# Side-chain replacements in a minibinder against a DinB-like protein

The target was a DinB-like domain-containing protein from Acidobacteriota.

Target sequence: MNQNLYNVIDEMTEIGQRAESTFGHLSATQINWKPSADGWSVGQCFEHLIKSNVLFYDDLERIASGDRKNSFLENYSPLSSLFGNLLINSLKKDARKFKTPTKKIVPPSEIDANIVELFAAHQTDLIEKIKRTETADWRKVKVTSPFMKLITYKLSDGFQVIVEHEKRHVRQAERVLNADDFPKN

Starting binder sequence: SLDGMSISELFERFLEIEYKMDDDDDDDEEEEELEAQQAEIVYKLAEKLLKDPKNLKEFKKEISEFAENI

Structure prediction before any mutation:
């Protein structure tokens, strides 16, 4: 059994559980409260994560079915290990936001009040898609970042990118929750 | 030529080629040429990283800035 798979699944399960326990009781007003004109609400953090993660779905499903081949750059880029390592380590740090690299992952201003429930369901579905890749060789299968196609890395690094990206935006949501002027209702 | 380009310029050149590939119903021959050009850029990046520690610093900065925006 692939130990990296179990570690990724454990971390993602914990993230989903933490999201529900920490944010699952929030009202629509609390979900959509923004700490500043440029700051994201709790809801926007979770919507952004869903929008980002679903961009991997086509690759995950094709890997699981065996219908996927690496692209030329995925096979032959000499930089894939460096990309994976640098990106994972950079995501462990809190972001200074300047601009989002693609509009596909920009959350709308108003978020559905049940977004935390939607994220929990999303997390379950994503974990199942990841589990279905168990038989693939995670070290030989490469993926391309959906956010910048120059960036390729092995599948196992891609899962760790997802984990660290989720942790970053959950921490961001926790900071919003703990803001002095966060509404009590 | 690629030899005179900075790390940042090589990133930008890669993206320019990507936009060309998205822009059309490619014939397969044009797409293969564009993919070959992208591969040359990746190998040039690797070559530059090996030759000069300043290039590695710039490369790390590009990846870190990308990561801050997602």
């Amino acid at each position: 059994m692939n130990q990296n798979l179990y570690n990724v699944i454990d971390e993602m399960t914990e993230i989903g559980q933490r999201a529900e326990s920490t944010f699952g009781h929030l009202s629509a007003t609390q979900i959509n409260w923004k700490p500043s004109a440029d700051g994201w609400s709790v809801g926007q953090c979770f919507e952004h994560l869903i929008k980002s993660n679903v961009l991997f779905y086509d690759d995950l499903e094709r890997i699981a079915s065996g219908d996927r081949k690496n692209s030329f750059l995925e096979n032959y880029s000499p930089l894939s290990s460096l990309f994976g390592n640098l990106l994972i380590n950079s995501l462990k740090k809190d972001a200074r936001k300047f601009k989002t690299p693609t509009k596909k992952i920009v959350p709308p201003s108003e978020i559905d009040a049940n977004i935390v429930e939607l994220f929990a369901a999303h997390q379950t579905d994503l974990i199942e898609k990841i589990k279905r890749t168990e038989t693939a060789d995670w070290r030989k299968v490469k993926v391309t970042s959906p956010f910048m196609k120059l960036i390729t890395y092995k599948l196992s690094d891609g899962f760790q990118v997802i984990v660290e990206h989720e942790k970053r935006h959950v921490r961001q949501a926790e900071r919003v929750l703990n803001a002095d002027d966060f509404p009590k209702n | 030529s690629l030899d005179g380009m900075s790390i940042s310029e090589l990133f930008e050149r890669f993206l320019e080629i990507e936009y060309k590939m998205d822009d059309d119903d490619d014939d397969d021959e044009e797409e293969e040429e564009l993919e070959a050009q992208q591969a040359e850029i990746v190998y040039k990046l690797a070559e530059k990283l090996l030759k000069d520690p300043k290039n590695l610093k710039e490369f790390k900065k590009e990846i870190s800035e990308f990561a801050e925006n997602i």

All structures and outcomes described here were predicted by a model, and none was measured experimentally.

1. The binder replacements Phe59Leu and Lys60Arg, in helix 3, had a negative predicted effect relative to the starting design. Phe59 had rested against target Leu79, Leu82, Phe83 and Leu86, whereas leucine reached only Phe83 and Leu86. Arg60 kept the lysine's contact with target Leu86. Poorer coverage of this hydrophobic patch may explain the result.

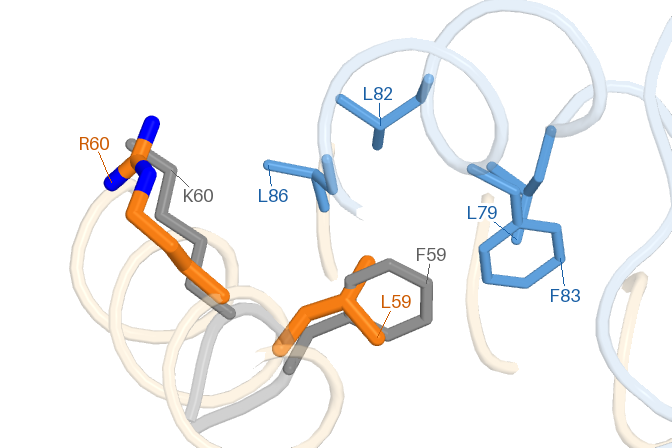
Phe59Leu and Lys60Arg, with old side chains in gray, new ones in orange, and target Leu79, Leu82, Phe83 and Leu86 in blue. Throughout, dashed lines are the polar contacts of just the one model drawn; only those that persist from model to model count as bonds in the text.

2. For Ile63Lys with Ala67Phe, also in helix 3, the predicted effect was strongly negative. Ile63 had lain against target Phe83, Leu86, Leu87 and Ile151, and Ala67 against target Ser90 and Leu91. The mutant could not be placed reliably. A buried charge, a ring crowded into alanine's space, or both could be responsible.

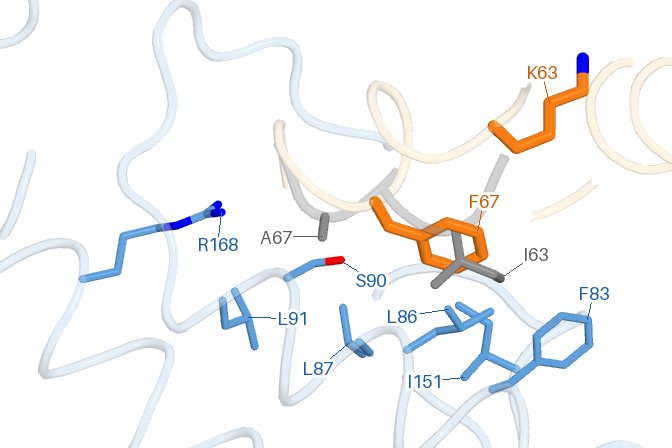
Ile63Lys and Ala67Phe with target Phe83, Leu86, Leu87, Ser90 and Leu91.

3. Combining Phe14Met in helix 1 with Leu45Ile in helix 2 gave a negative predicted effect. Met14 kept the ring's contact with target Leu150 but traded Leu73 and Lys149 for Met148. Ile45 still touched target Leu79 and Leu150, while nearby binder Val42 lost target Ser77 and Pro78. Either replacement may have disturbed the local fit.

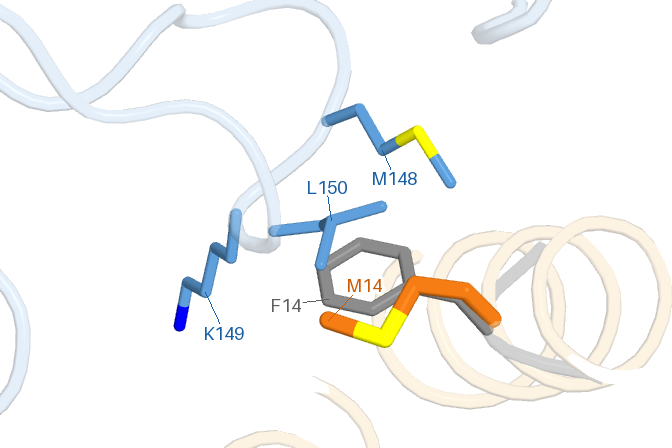
Phe14Met with target Met148, Lys149 and Leu150, the old binder superimposed on the new pose.

4. Ala39Ile in helix 2 and Phe59Trp in helix 3 produced a strongly negative predicted effect. No dependable arrangement of the complex emerged. Both side chains had grown, suggesting crowding at target Phe72, where the alanine had sat, or at the hydrophobic patch beneath the phenylalanine.

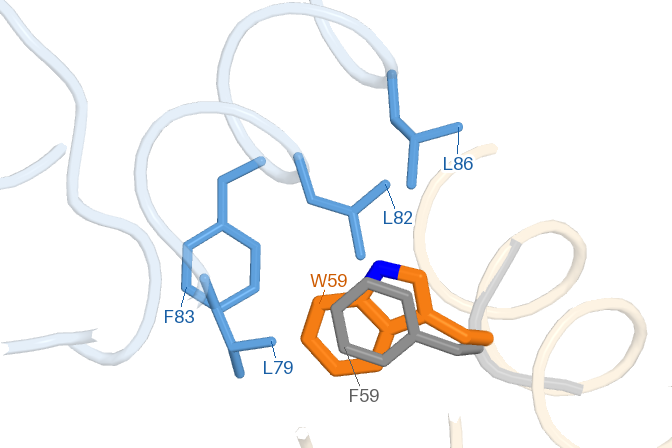
Phe59Trp with target Leu79, Leu82, Phe83 and Leu86.

5. The predicted effect of Phe11Met in helix 1 plus Val42Ile in helix 2 was negative. Met11 preserved contact with target Met148 and Leu150, and Ile42 exchanged target Leu73 for Leu150. Binder Leu45, Phe59 and Ile63 lost target Leu150, Leu79 and Leu87, respectively, so these conservative changes apparently loosened the surrounding packing.

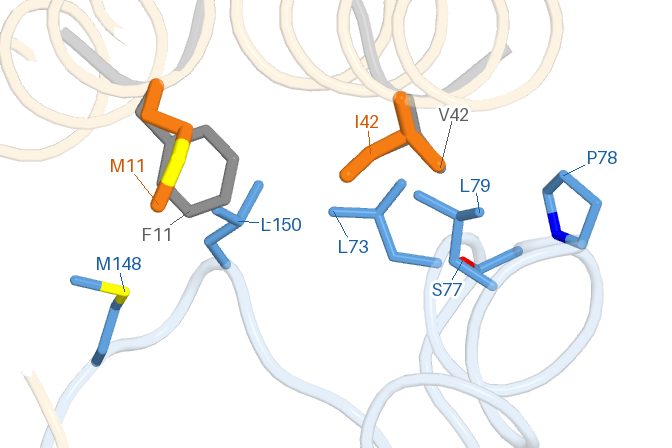
Phe11Met and Val42Ile with target Leu73, Ser77, Pro78, Leu79, Met148 and Leu150.

6. Ile70Pro, in the binder's C-terminal loop, had a strongly negative predicted effect. Ile70 had nestled against target Leu91, Pro101 and Phe147, its backbone hydrogen-bonded to target His48, His165 and His169. The mutant's position on the target was uncertain. Proline restricts the backbone and lacks an amide hydrogen, which may be incompatible with this terminal anchor.

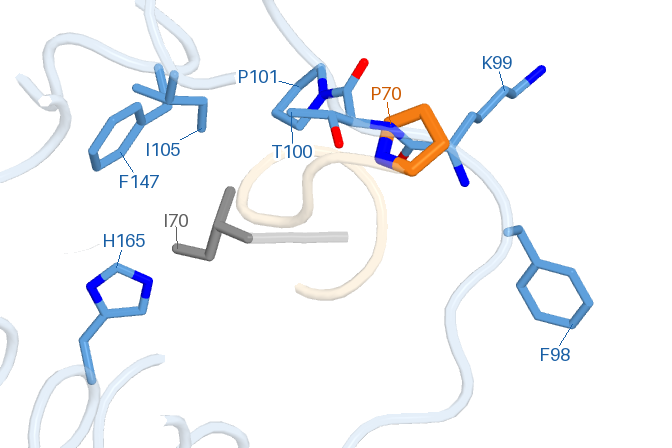
Ile70Pro superimposed on the earlier design's pose, with target Lys99, Pro101, Ile105, Phe147 and His165.

7. Phe14His, in helix 1, had a positive predicted effect, and this mutant became the best design so far. Histidine retained the contacts with target Lys149 and Leu150 and gave up Leu73. A smaller, polar ring may suit a site beside lysine. Binder Glu18 gained a hydrogen bond to the target Lys149 backbone, but that bond also appeared in mutant 3 and so did not guarantee improvement.

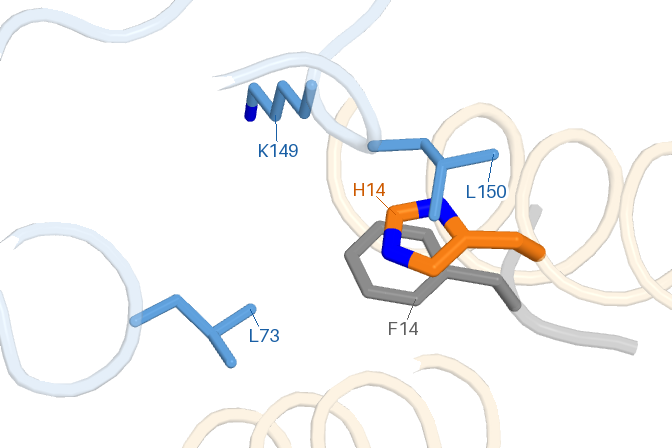
Phe14His with target Leu73, Lys149 and Leu150.

8. Added to the His14 design, Ala46Ile in helix 2 and Phe59Trp in helix 3 gave a strongly negative predicted effect. The binder shifted: residue 46 moved from target Pro78 and Leu79 to Leu73, and Trp59 retained only target Phe83. As in mutant 4, the extra bulk probably did not fit.

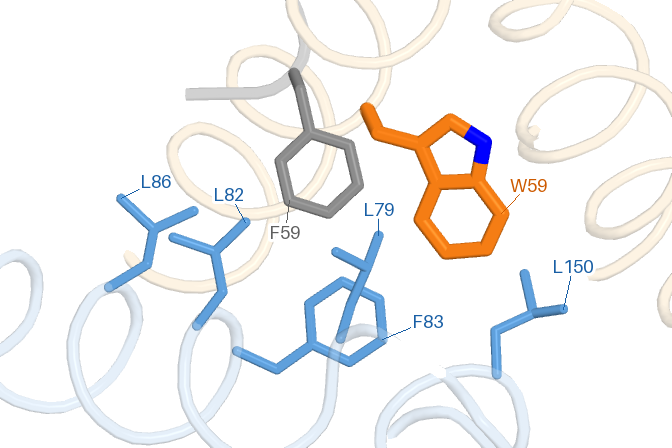
Phe59Trp with target Leu79, Leu82, Phe83, Leu86 and Leu150.

9. With Phe59Met in helix 3 and Ile70Leu at the C-terminus, the predicted effect was strongly negative. Met59 merely grazed the patch that the ring had covered. Leu70 kept target Leu91 and Phe147 but exchanged Ile105 for Pro101, and its backbone bonded to target Arg168 in place of His48 and His165. Either site could account for the decline.

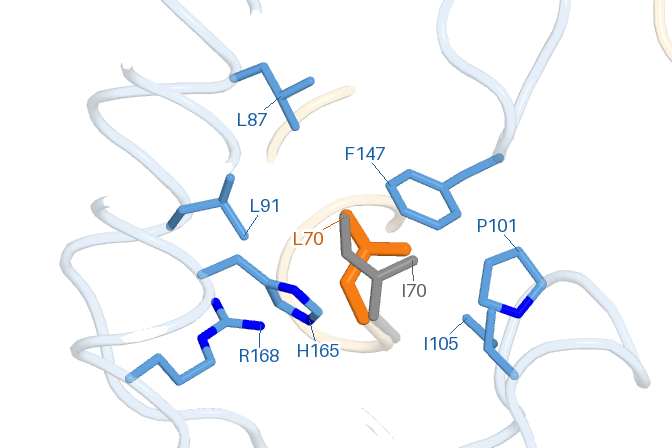
Ile70Leu with target Leu91, Pro101, Ile105, Phe147, His165 and Arg168.

10. Tyr19Phe in helix 1 and Glu68Tyr in helix 3 were roughly neutral in predicted effect and were not kept. Neither residue at position 19 touched the target consistently. Tyr68 lay against target Ala95 and Lys97, which glutamate had only brushed, and hydrogen-bonded to the Lys97 backbone. These added contacts brought no evident benefit.

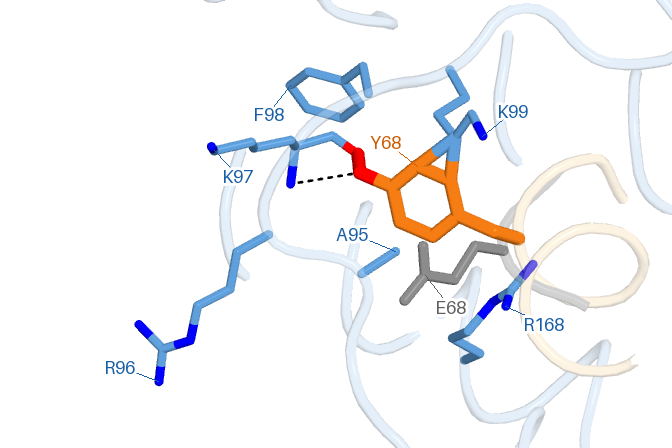
Glu68Tyr with target Ala95, Arg96, Lys97 and Arg168.

11. Pairing Glu18Asp in helix 1 with Phe66Trp in helix 3 had a strongly negative predicted effect. Asp18 preserved the interactions with target Lys149. Trp66 stayed on target Phe147, Met148 and Ile151 but traded Leu87 for Pro101. Binder Leu45 and Phe59 also lost target Leu79, suggesting that the larger ring may have unsettled packing farther away.

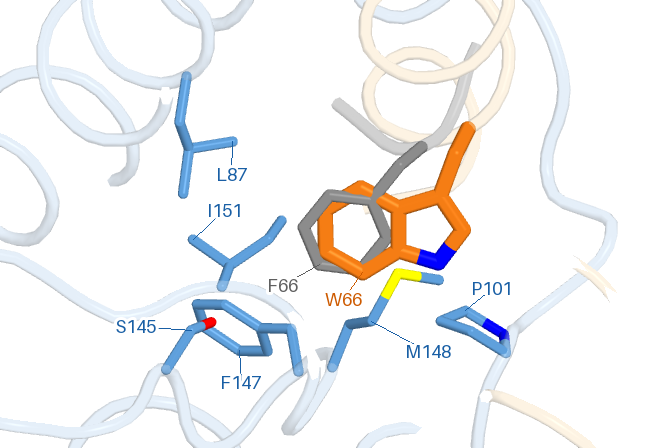
Phe66Trp with target Leu87, Pro101, Phe147, Met148 and Ile151.

12. The predicted effect of Phe11Leu in helix 1 with Phe66Met in helix 3 was strongly negative. Leu11 kept target Leu150 but lost Met148, while Met66 kept target Met148 but lost Leu87, Phe147 and Ile151. The aliphatic side chains seemed unable to span the nonpolar surface that the rings had covered.

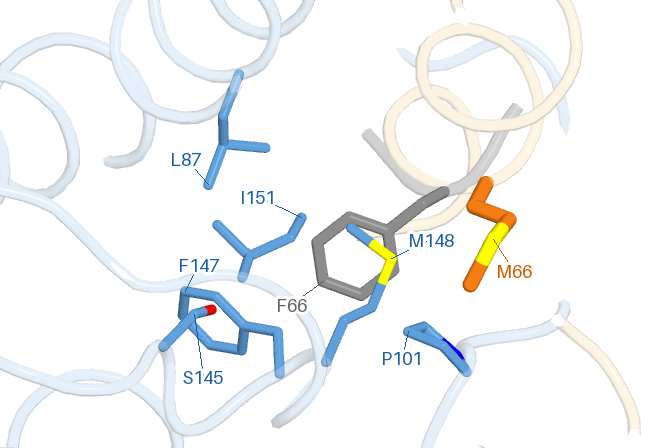
Phe66Met with target Leu87, Phe147, Met148 and Ile151.

13. For Ala67Glu alone, in helix 3, the predicted effect was strongly negative. Glutamate kept alanine's contacts with target Ser90, Leu91 and Arg168, adding packing against Leu87 and a salt bridge to Arg168. These gains do not explain the outcome, although partly burying a carboxylate beside leucines may cost more than a salt bridge repays.

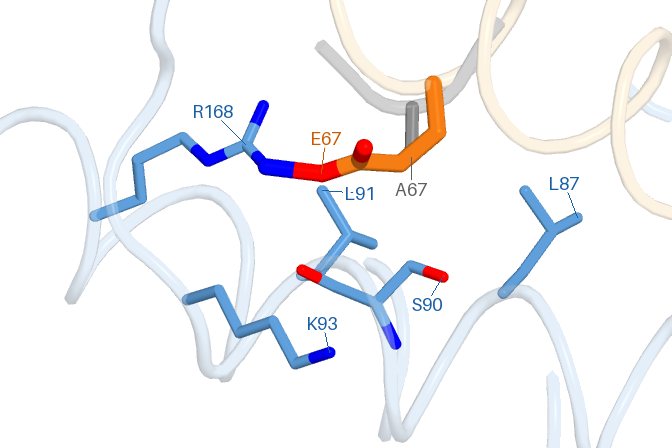
Ala67Glu with target Leu87, Ser90, Leu91, Lys93 and Arg168.

14. Phe11Met in helix 1 and Lys60Tyr in helix 3 together had a strongly negative predicted effect. Met11 lost target Met148, while Tyr60 stayed on target Leu86 and added a hydrogen bond to Lys93. Binder Phe59, Ile63 and Ala67 parted from target Leu79, Leu87 and Leu91, respectively. The lost packing probably outweighed the new bond.

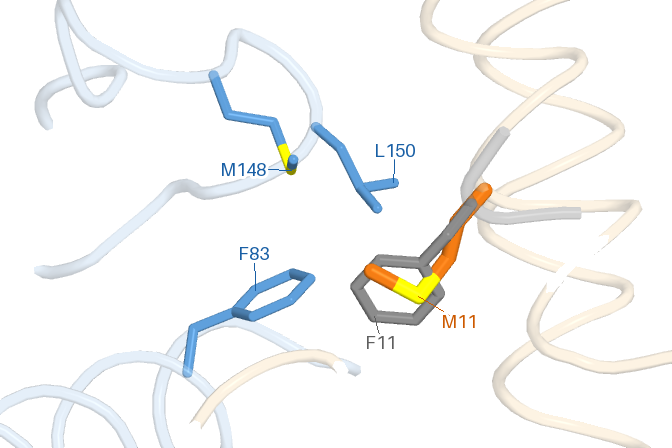
Phe11Met with target Phe83, Met148 and Leu150.

15. Leu49Phe, in helix 2, gave a strongly negative predicted effect. The ring pressed against target Leu79 and Leu82, which leucine had scarcely reached. However, binder Glu18 and Asp22 lost their polar bonds to target Lys149, and binder Ala39 lost target Phe72. Filling this gap may have displaced other parts of the binder.

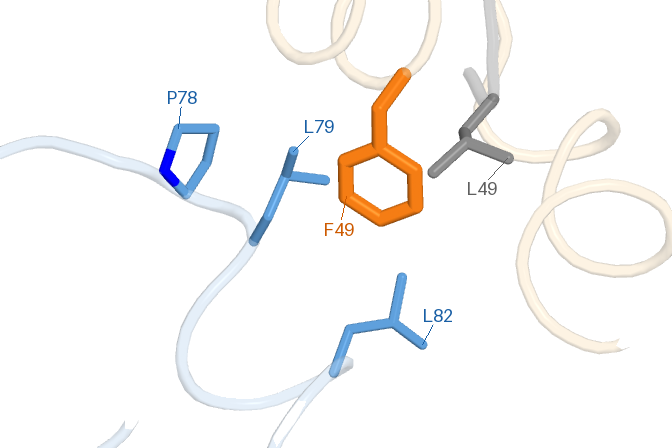
Leu49Phe with target Pro78, Leu79 and Leu82.

16. For Leu15Arg in helix 1 with Ser64Asp in helix 3, the predicted effect was positive, and both joined His14 in the best design so far. Arg15 grazed target Met148, whereas leucine had made no persistent contact. Ser64 had hardly reached target Ser90, but Asp64 hydrogen-bonded to it and formed a salt bridge with target Lys93. This polar pairing is a plausible cause, though the replacements were not tested separately.

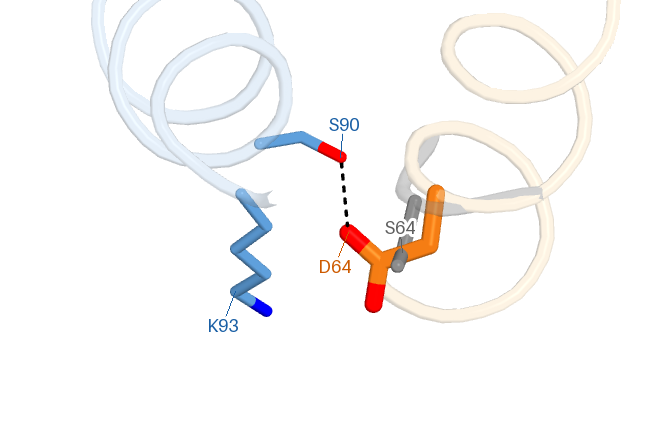
Ser64Asp with target Ser90 and Lys93.

17. Met21Gln in helix 1 and Glu68Asp in helix 3 had a positive predicted effect, and both were carried forward. Unlike methionine, which had no stable partner, Gln21 hydrogen-bonded to target Lys149. Asp68 stayed against target Ala95 but lacked glutamate's hydrogen bond to the target Arg96 backbone. The new bond may have helped, but the shorter acid could also have contributed.

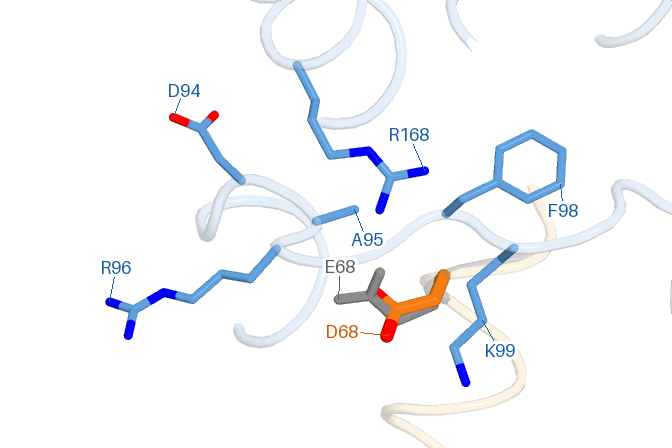
Glu68Asp with target Ala95, Arg96, Lys99 and Arg168.

18. Against the best design so far, Ala39Val in helix 2 with Phe59Leu in helix 3 had a negative predicted effect. Val39 kept target Phe72 but lost Leu73, and Leu59 lost target Leu79 and Phe83. New polar bonds, from binder His14 to the target Leu150 backbone and from binder Glu65 to target Lys99, apparently did not compensate.

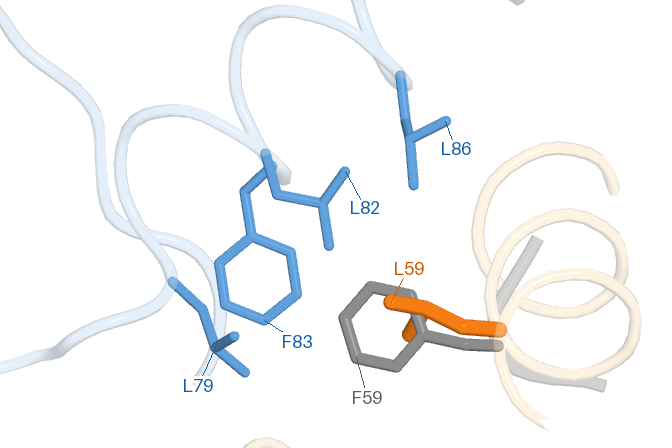
Phe59Leu with target Leu79, Leu82, Phe83 and Leu86.

The best design overall was mutant 17, carrying Phe14His, Leu15Arg, Met21Gln, Ser64Asp and Glu68Asp. Their combined predicted effect relative to the start was strongly positive, and the interface was modelled with confidence.

Final binder sequence: SLDGMSISELFERHREIEYKQDDDDDDDEEEEELEAQQAEIVYKLAEKLLKDPKNLKEFKKEIDEFADNI

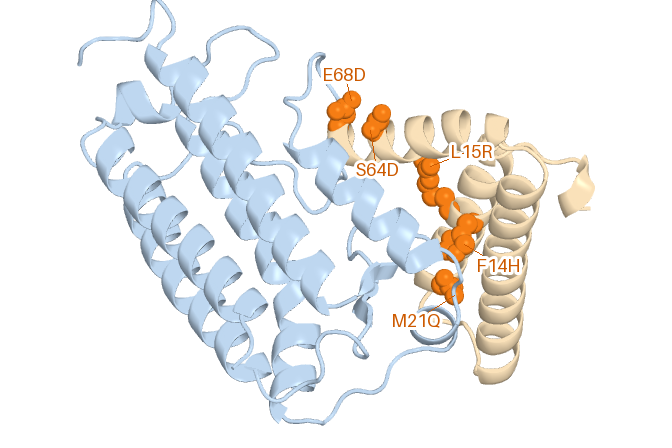
The final complex, with the target in pale blue, the binder in pale orange, and side chains that differ from the start as orange spheres.

For this target, the predictions favored a closely fitted hydrophobic interface. In helix 3, binder Phe59, Ile63 and Phe66 covered a surface formed by target Leu79, Leu82, Phe83, Leu86, Leu87, Phe147, Met148 and Ile151. Binder Phe11 covered target Met148 and Leu150, while small or aliphatic residues at binder positions 39, 42, 45 and 46 fitted along target Phe72 to Leu79. Every mutant replacing phenylalanine at 11, 59 or 66 fared worse, although each carried a second change. Single replacements supported keeping a small alanine at 67, leucine at 49 and isoleucine at 70, whose backbone bonded to target His48, Arg168 and His169.

Around this core, the predictions favored polar side chains: histidine at 14 and, with less certain individual credit, glutamine at 21 near target Lys149 and aspartate at 64 near target Ser90 and Lys93. They disfavored extra bulk in the core, charge at 63 or 67, proline at 70, and new contacts gained at the expense of existing hydrophobic packing.